The target was a DUF3219 domain-containing protein: MALQISTSVEVYGTQLMFVNSYHQIDLINGNKEGLSMTVSVYDNHLKGNLIEQRSYSFVPSVAIDALNFIAQGYIYLKAQPEYAGAVDIIEEGITA

The starting nanobody, numbered sequentially rather than by an antibody scheme, was: EVQLVESGGGLVQAGGSLRLSCVASGISIKGGALAWYRQPPGNERDWVATIFNETTEYADSVKGRFTVSRDNAKNTLYLQMNSLEPEDTATYYCWDVQNDIWGQGTLVTVSS

In silico complex, binder last:
């Protein structure tokens, strides 16, 4: 599971655009009071090059009917402005 | 049928306050990711605030002045806007992130 969205990163003072970059939660840790996650940004769905890593934190739901923490993590990401319009990737490299 | 309906917009003097409401029907907003966006006249939509579980986040331009909240019993998302400035003039939209559903918008005009 991942998100696909175009992103720009600054490399040595230059803005580089990566169309359809592949954003994956590679690490999530914490407890019911808070989760920290590392999102790895790859150049595309083939994950040939790691462009950037981002850190996010949110308070998870632990209700009986709550989604698992990874699923909650992707919902949290899509609610962030930098991920507005991101597309869920059900299979690697295929948009939904 | 799933709908989000915003209300509470209007004309207000600079320094004033307004509270916007976004009533959801056909879905529960409990535990969902919801956001407020705004579109100033002649401009693109800008992010304002997001709520997910107990986590709230705000754009720098509104932080400390606006508060997002939800009332699960009324299935309603709120945006409390204080210390309004003319730059806050915009149509305000609520967005259900998971379902990708937008409301119709409510106009806020802040006069100097």
């Amino acid at each position: 599971m991942a998100l696909q969205i175009s992103t720009s990163v600054e490399v040595y003072g230059t803005q580089l655009m990566f169309v359809n970059s592949y954003h994956q939660i590679d690490l999530i840790n914490g407890n019911k009071e808070g989760l920290s996650m590392t999102v790895s940004v790859y150049d595309n769905h083939l994950k040939g090059n790691l462009i950037e890593q981002r850190s996010y934190s949110f308070v998870p739901s632990v209700a009986i009917d709550a989604l698992n923490f990874i699923a909650q993590g992707y919902i949290y990401l899509k609610a962030q402005p930098e991920y507005a319009g991101a597309v869920d990737i059900i299979e690697e490299g295929i948009t939904a | 049928e799933v709908q989000l309906v915003e209300s509470g917009g209007g004309l207000v003097q600079a320094g004033g306050s307004l509270r916007l409401s976004c009533v959801a029907s056909g879905i529960s907003i409990k535990g969902g990711a919801l956001a407020w966006y705004r579109q100033p006249p002649g401009n693109e939509r800008d992010w304002v605030a997001t709520i997910f579980n107990e986590t709230t986040e705000y754009a720098d331009s509104v932080k400390g002045r606006f508060t997002v909240s939800r009332d699960n019993a009324k299935n309603t998302l709120y945006l409390q806007m204080n210390s309004l400035e003319p730059e806050d003039t915009a149509t305000y939209y609520c967005w259900d992130v998971q379902n990708d559903i937008w409301g119709q918008g409510t106009l806020v005009t802040v006069s100097s």

All structures and outcomes here were predicted by computation, not measured.

The first round changed the binder's CDR2 with Glu57Met. The glutamate had hydrogen-bonded to target Tyr76 and Gln80. Relative to the starting design, predicted binding deteriorated. Methionine lay against both residues but bonded to neither, suggesting that this position needed a polar group. The starting sequence remained the working design.

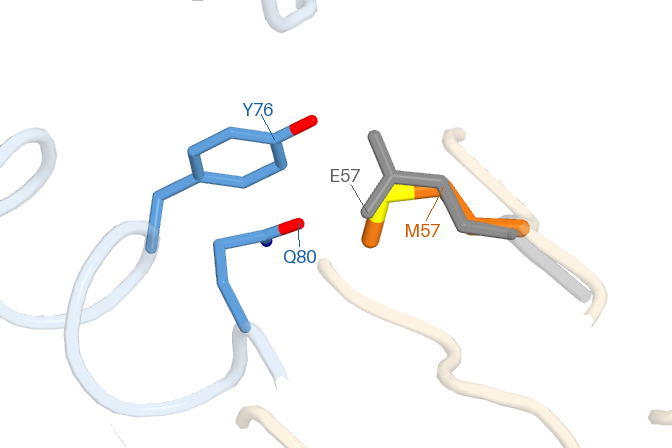
Glu57Met beside target Tyr76 and Gln80, with the old side chain gray, the new one orange and target residues blue. In every panel, a dashed line is a polar contact in that particular model; the text goes by what most predictions agree on, which may be fewer bonds.

Round two paired Phe52Gly with Asn53Arg. The phenylalanine had nestled among target Phe58, Gln72, Ile75 and Tyr76, while the asparagine hydrogen-bonded to target Gln72 and the Val59 backbone. The result was a far looser binder in the prediction, with no reliable placement on the target. Losing the ring was a plausible cause, though the arginine may have contributed.

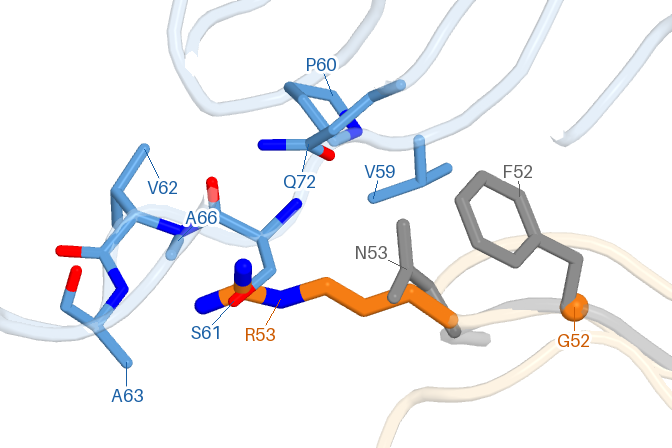
Phe52Gly and Asn53Arg overlaid on the earlier pose, near target Val59, Pro60, Ser61 and Gln72.

Next, Phe52Tyr added a hydroxyl to that same ring between the target's strand and helix. With it, the binder was predicted to hold more tightly, and this became the working design. Tyrosine kept the same neighbours, while binder Glu57 lost its bond to target Gln80 and its packing against Tyr76. The contacts did not explain the gain.

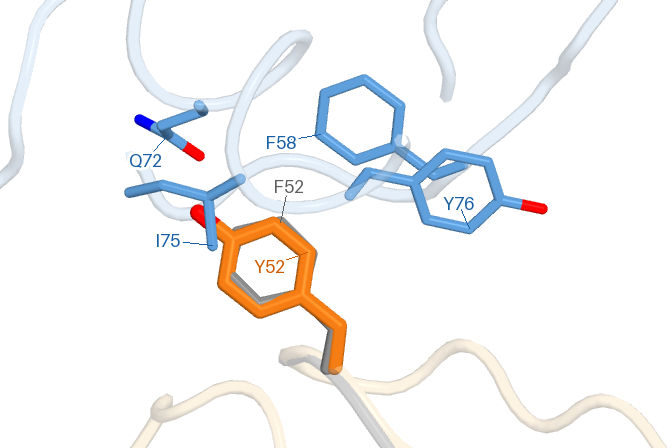
Phe52Tyr among target Phe58, Gln72, Ile75 and Tyr76.

Thr55Asp replaced a CDR2 threonine that touched target Phe58 and Tyr76 and bonded to the Val59 backbone. Modelled binding deteriorated sharply against the working design. Aspartate kept the backbone bond but lost Tyr76, and binder Asn53 let go of target Gln72. A charge was probably costly against this largely nonpolar patch.

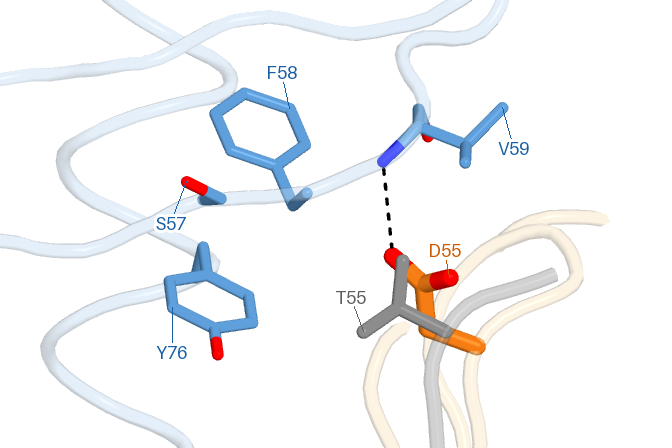
Thr55Asp with target Phe58, Val59 and Tyr76.

Round five tried Asn53Tyr, at the residue that touched target Ser61 and bonded to Gln72 and Val59. This gave a much looser predicted binder. Tyrosine rested on Ser61 and Gln72 without either hydrogen bond, and its bulky ring apparently offered too little in return.

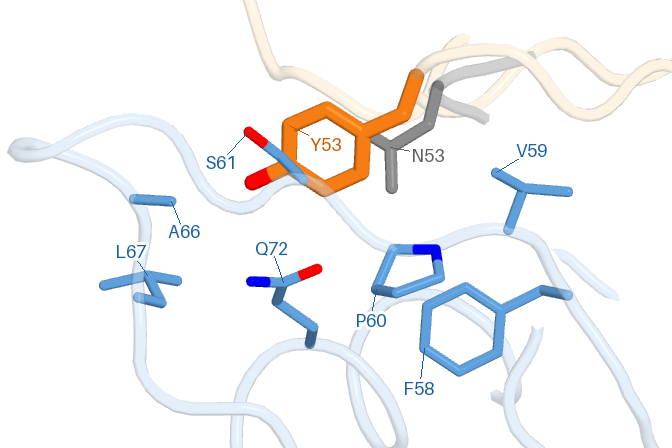
Asn53Tyr near target Val59, Ser61 and Gln72.

Tyr52Phe and Glu54Val came together, restoring the original ring beside target Phe58 and Tyr76 and replacing a CDR2 glutamate that leaned on target Val59. With both, the binder was expected to hold less tightly. Each position kept its partners, but binder Asn53 traded its bond to target Gln72 for one to the Pro60 backbone, and binder Trp95 left target Ala84. Given round three, removing the hydroxyl probably accounted for some of the loss.

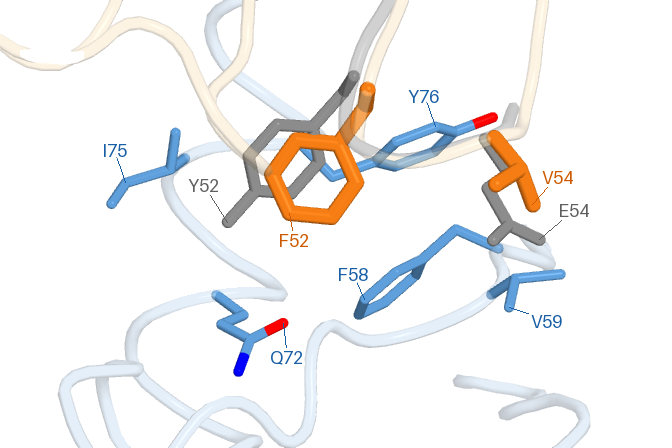
Tyr52Phe and Glu54Val with target Phe58, Val59, Gln72 and Tyr76.

Round seven combined Asn53Leu with Glu54Lys, replacing the amide bonded to target Val59 and Gln72 and reversing the charge beside Val59. Predicted binding improved, and both changes were carried forward. Leucine settled against target Pro60 and Ser61, while lysine still touched Val59. Nonpolar contact with the proline may have repaid the lost hydrogen bonds, although neither change was tested alone.

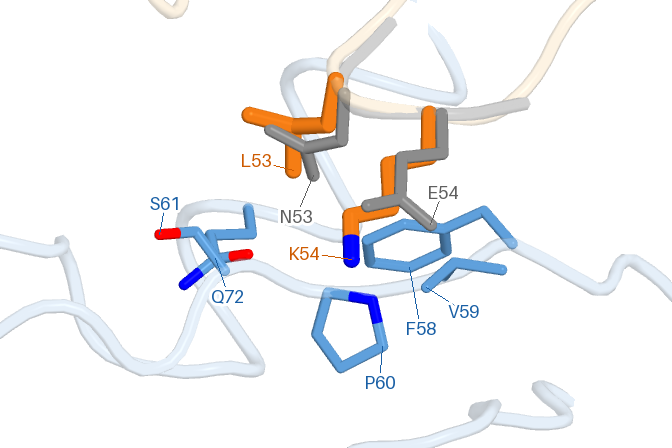
Asn53Leu and Glu54Lys near target Val59, Pro60, Ser61 and Gln72.

Thr50Arg was then paired with Leu53Asn. The threonine, also in CDR2, had touched target Ala79 and bonded to its backbone, and the leucine had covered Pro60 and Ser61. The variant was computed to be a far looser binder than the working design. No dependable complex emerged, perhaps because arginine was too long for the space against the target helix.

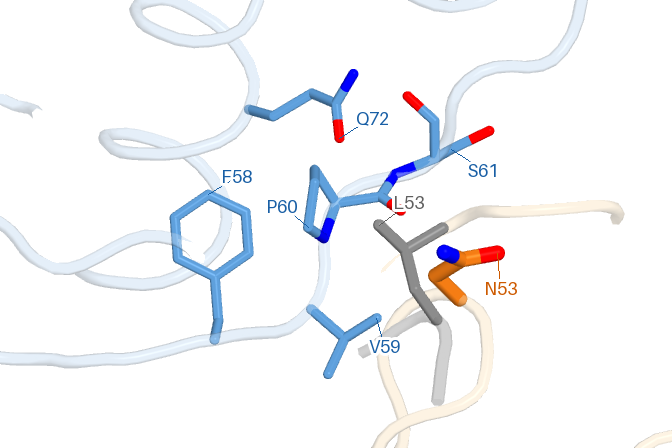
Leu53Asn near target Val59, Pro60, Ser61 and Gln72.

Leu53Arg put a long, charged side chain at that same contact with target Pro60 and Ser61. With it, the binder was predicted to hold much less tightly. Arginine kept both neighbours and even bonded to the Pro60 backbone, so the contacts alone gave no explanation. Partly burying its charge may have cost more than the bond returned.

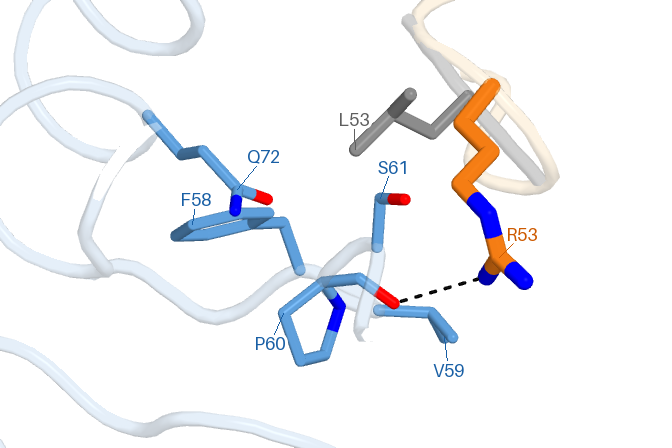
Leu53Arg beside target Pro60 and Ser61.

Round ten made Thr50Val, at the hydrogen bond to target Ala79, and Val97Ile, at a CDR3 residue resting on target Lys78 and Ala79. Modelled binding declined. Both new side chains preserved the packing, but the backbone bond disappeared. Because valine nearly matches threonine in shape, the missing hydroxyl was the likelier cause, though the isoleucine could not be excluded.

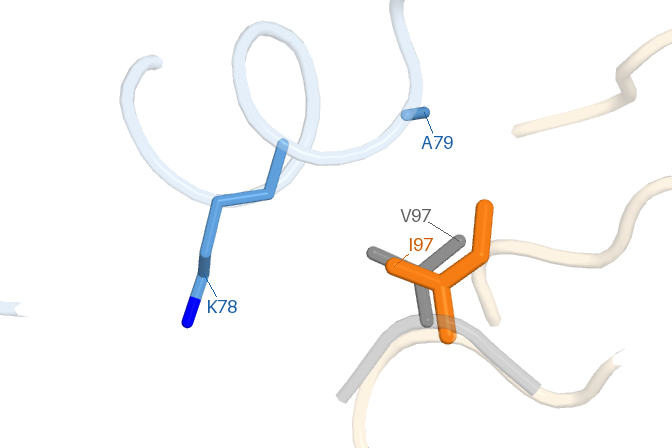
Val97Ile against target Lys78 and Ala79.

Thr50Ile then altered the threonine on target Ala79 by itself. The result was a looser predicted binder than the working design. Isoleucine touched the alanine but could not bond to its backbone, which strengthened the case for the hydroxyl.

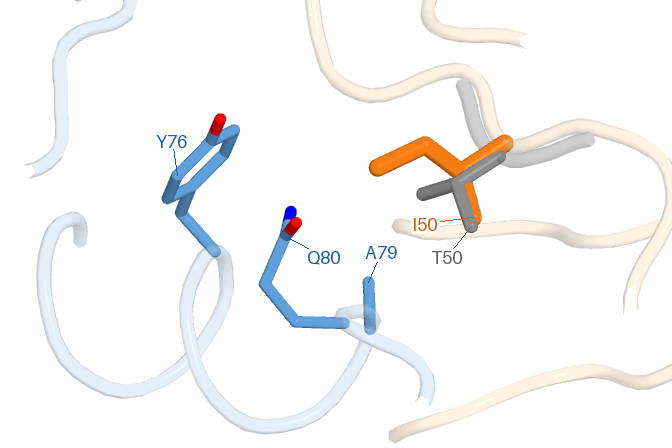
Thr50Ile with target Tyr76, Ala79 and Gln80.

Thr55His introduced a ring where threonine met target Phe58 and bonded to the Val59 backbone. With histidine, the binder was expected to grip less tightly. Those contacts survived, but binder Tyr52 lost target Phe58 while gaining a bond to the Gln72 backbone, and binder Lys54 left Val59. The larger side chain seemed to displace its neighbours.

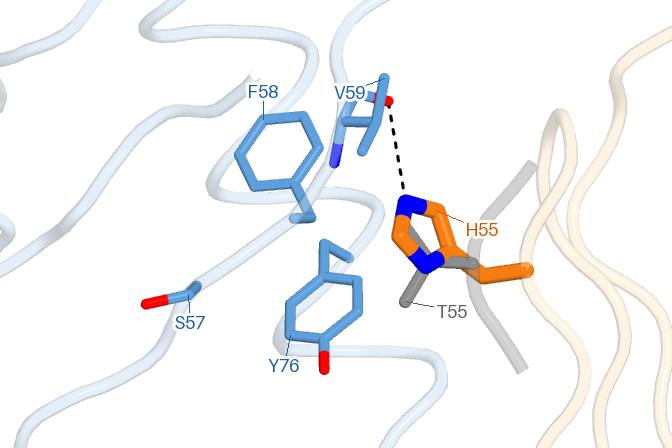
Thr55His beside target Phe58, Val59 and Tyr76.

Round thirteen tested Thr50Arg alone, again replacing the hydroxyl bonded to target Ala79. Predicted binding fell steeply, and the binder could not be placed with confidence. Arginine was therefore enough to produce a loss like that of round eight, presumably through crowding.

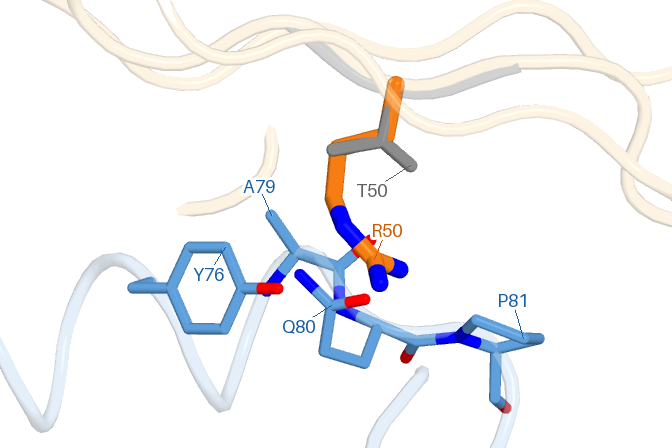
Thr50Arg overlaid on the earlier pose, near target Tyr76, Ala79, Gln80 and Pro81.

Leu53Tyr and Thr55Ser enlarged the side chain on target Pro60 and Ser61 and trimmed the one on Phe58. The pair made a looser binder in the model. Tyrosine kept the leucine's partners, while serine retained the bond to target Val59 but no longer reached Phe58. Either the missing methyl group or the added ring could have been responsible.

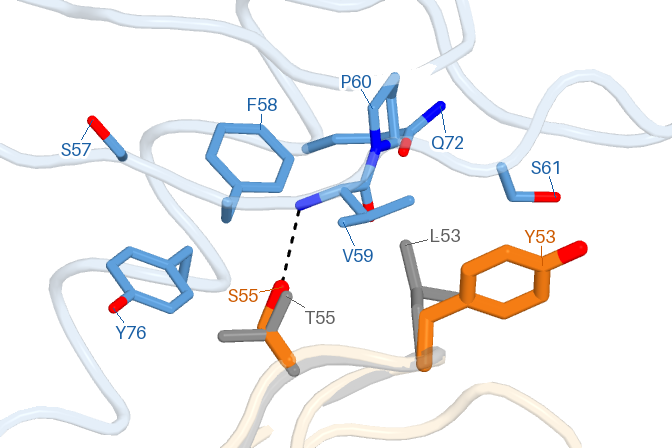
Leu53Tyr and Thr55Ser along target Phe58, Val59, Pro60 and Ser61.

Round fifteen brought Lys54Arg and Glu57Asp, both preserving charge. The lysine had touched target Val59, and the glutamate had bonded to target Tyr76. With these changes, the binder was predicted to hold more tightly, and it became the working design. Arginine only grazed Val59, whereas aspartate both bonded to and packed against Tyr76, which binder Thr55 now touched too. The shorter acid may have let the loop sit closer, but the credit belonged to the pair.

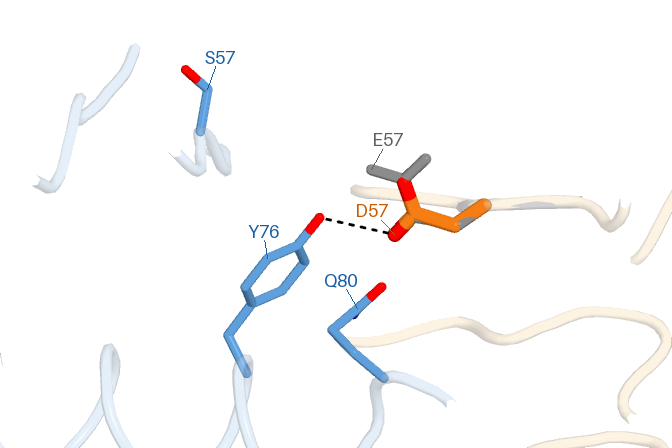
Glu57Asp with target Ser57, Tyr76 and Gln80.

Ala33Val enlarged a CDR1 residue that had only brushed target Ile75 and Ala79. Relative to the new working design, computed binding deteriorated greatly. Valine made fuller contact with both, but binder Tyr52, Leu53 and Trp95 lost target Gln72, Phe58 and Ala84, respectively. The extra bulk probably propped the surfaces apart.

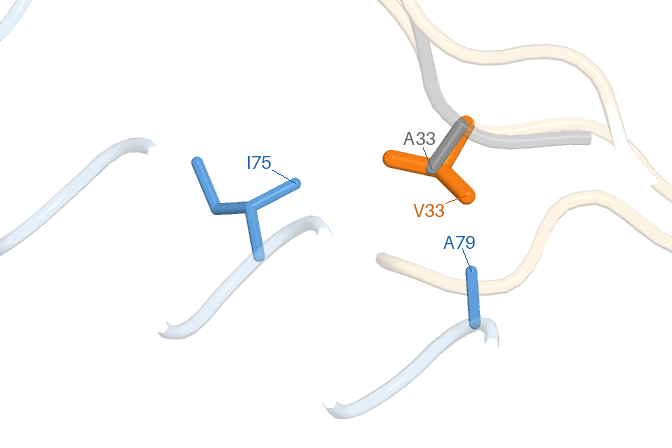
Ala33Val facing target Ile75 and Ala79.

Tyr52Glu put an acid in place of the ring among target Phe58, Gln72, Ile75 and Tyr76. This produced a far looser predicted binder, with no trustworthy arrangement of the complex. As with the earlier glycine, the aromatic surface was gone, and a charge was probably ill suited to such hydrophobic surroundings.

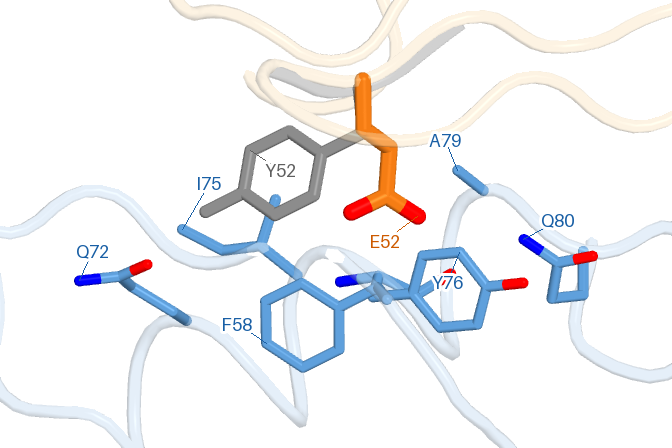
Tyr52Glu overlaid on the earlier pose, among target Phe58, Gln72, Ile75 and Tyr76.

The best design was thus the one from round fifteen, carrying Phe52Tyr, Asn53Leu, Glu54Arg and Glu57Asp relative to the start. Its interface was confidently modelled, and its predicted binding was far better than the original's. Its sequence was: EVQLVESGGGLVQAGGSLRLSCVASGISIKGGALAWYRQPPGNERDWVATIYLRTTDYADSVKGRFTVSRDNAKNTLYLQMNSLEPEDTATYYCWDVQNDIWGQGTLVTVSS

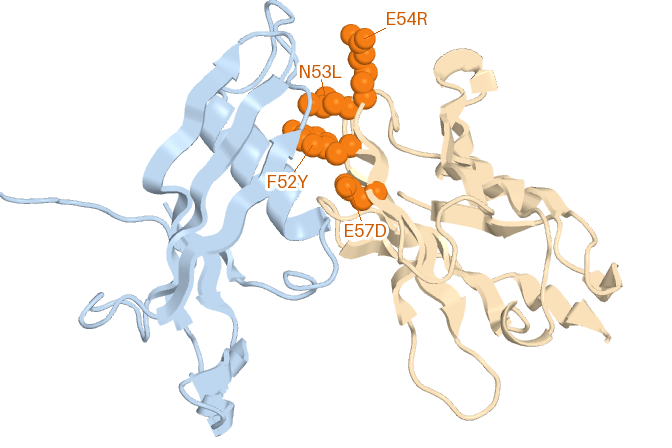
The final complex, with the target pale blue, the binder pale orange and the changed side chains as orange spheres.

Against this target, the predictions favored an interface carried mainly by the binder's CDR2. They preferred an aromatic ring at 52, tyrosine over phenylalanine, among target Phe58, Gln72, Ile75 and Tyr76. On either side they favored threonines at 50 and 55, each combining compact packing with a hydrogen bond to the target backbone, at Ala79 and Val59 respectively. Leucine at 53 on target Pro60, a basic residue at 54 and aspartate at 57 on target Tyr76 were also favored, though each arrived in a paired change. Around this core, the binder's framework Trp47 met target Pro81, and its CDR3 residues Trp95, Val97 and Gln98 covered target Ala84, Lys78, Ala79 and Ile75.

The predictions disfavored extra bulk at binder positions 33, 50 and 55, loss of the hydroxyl at 50 or the hydrogen-bonding group at 57, acids at 52 or 55, and arginine or tyrosine at 53.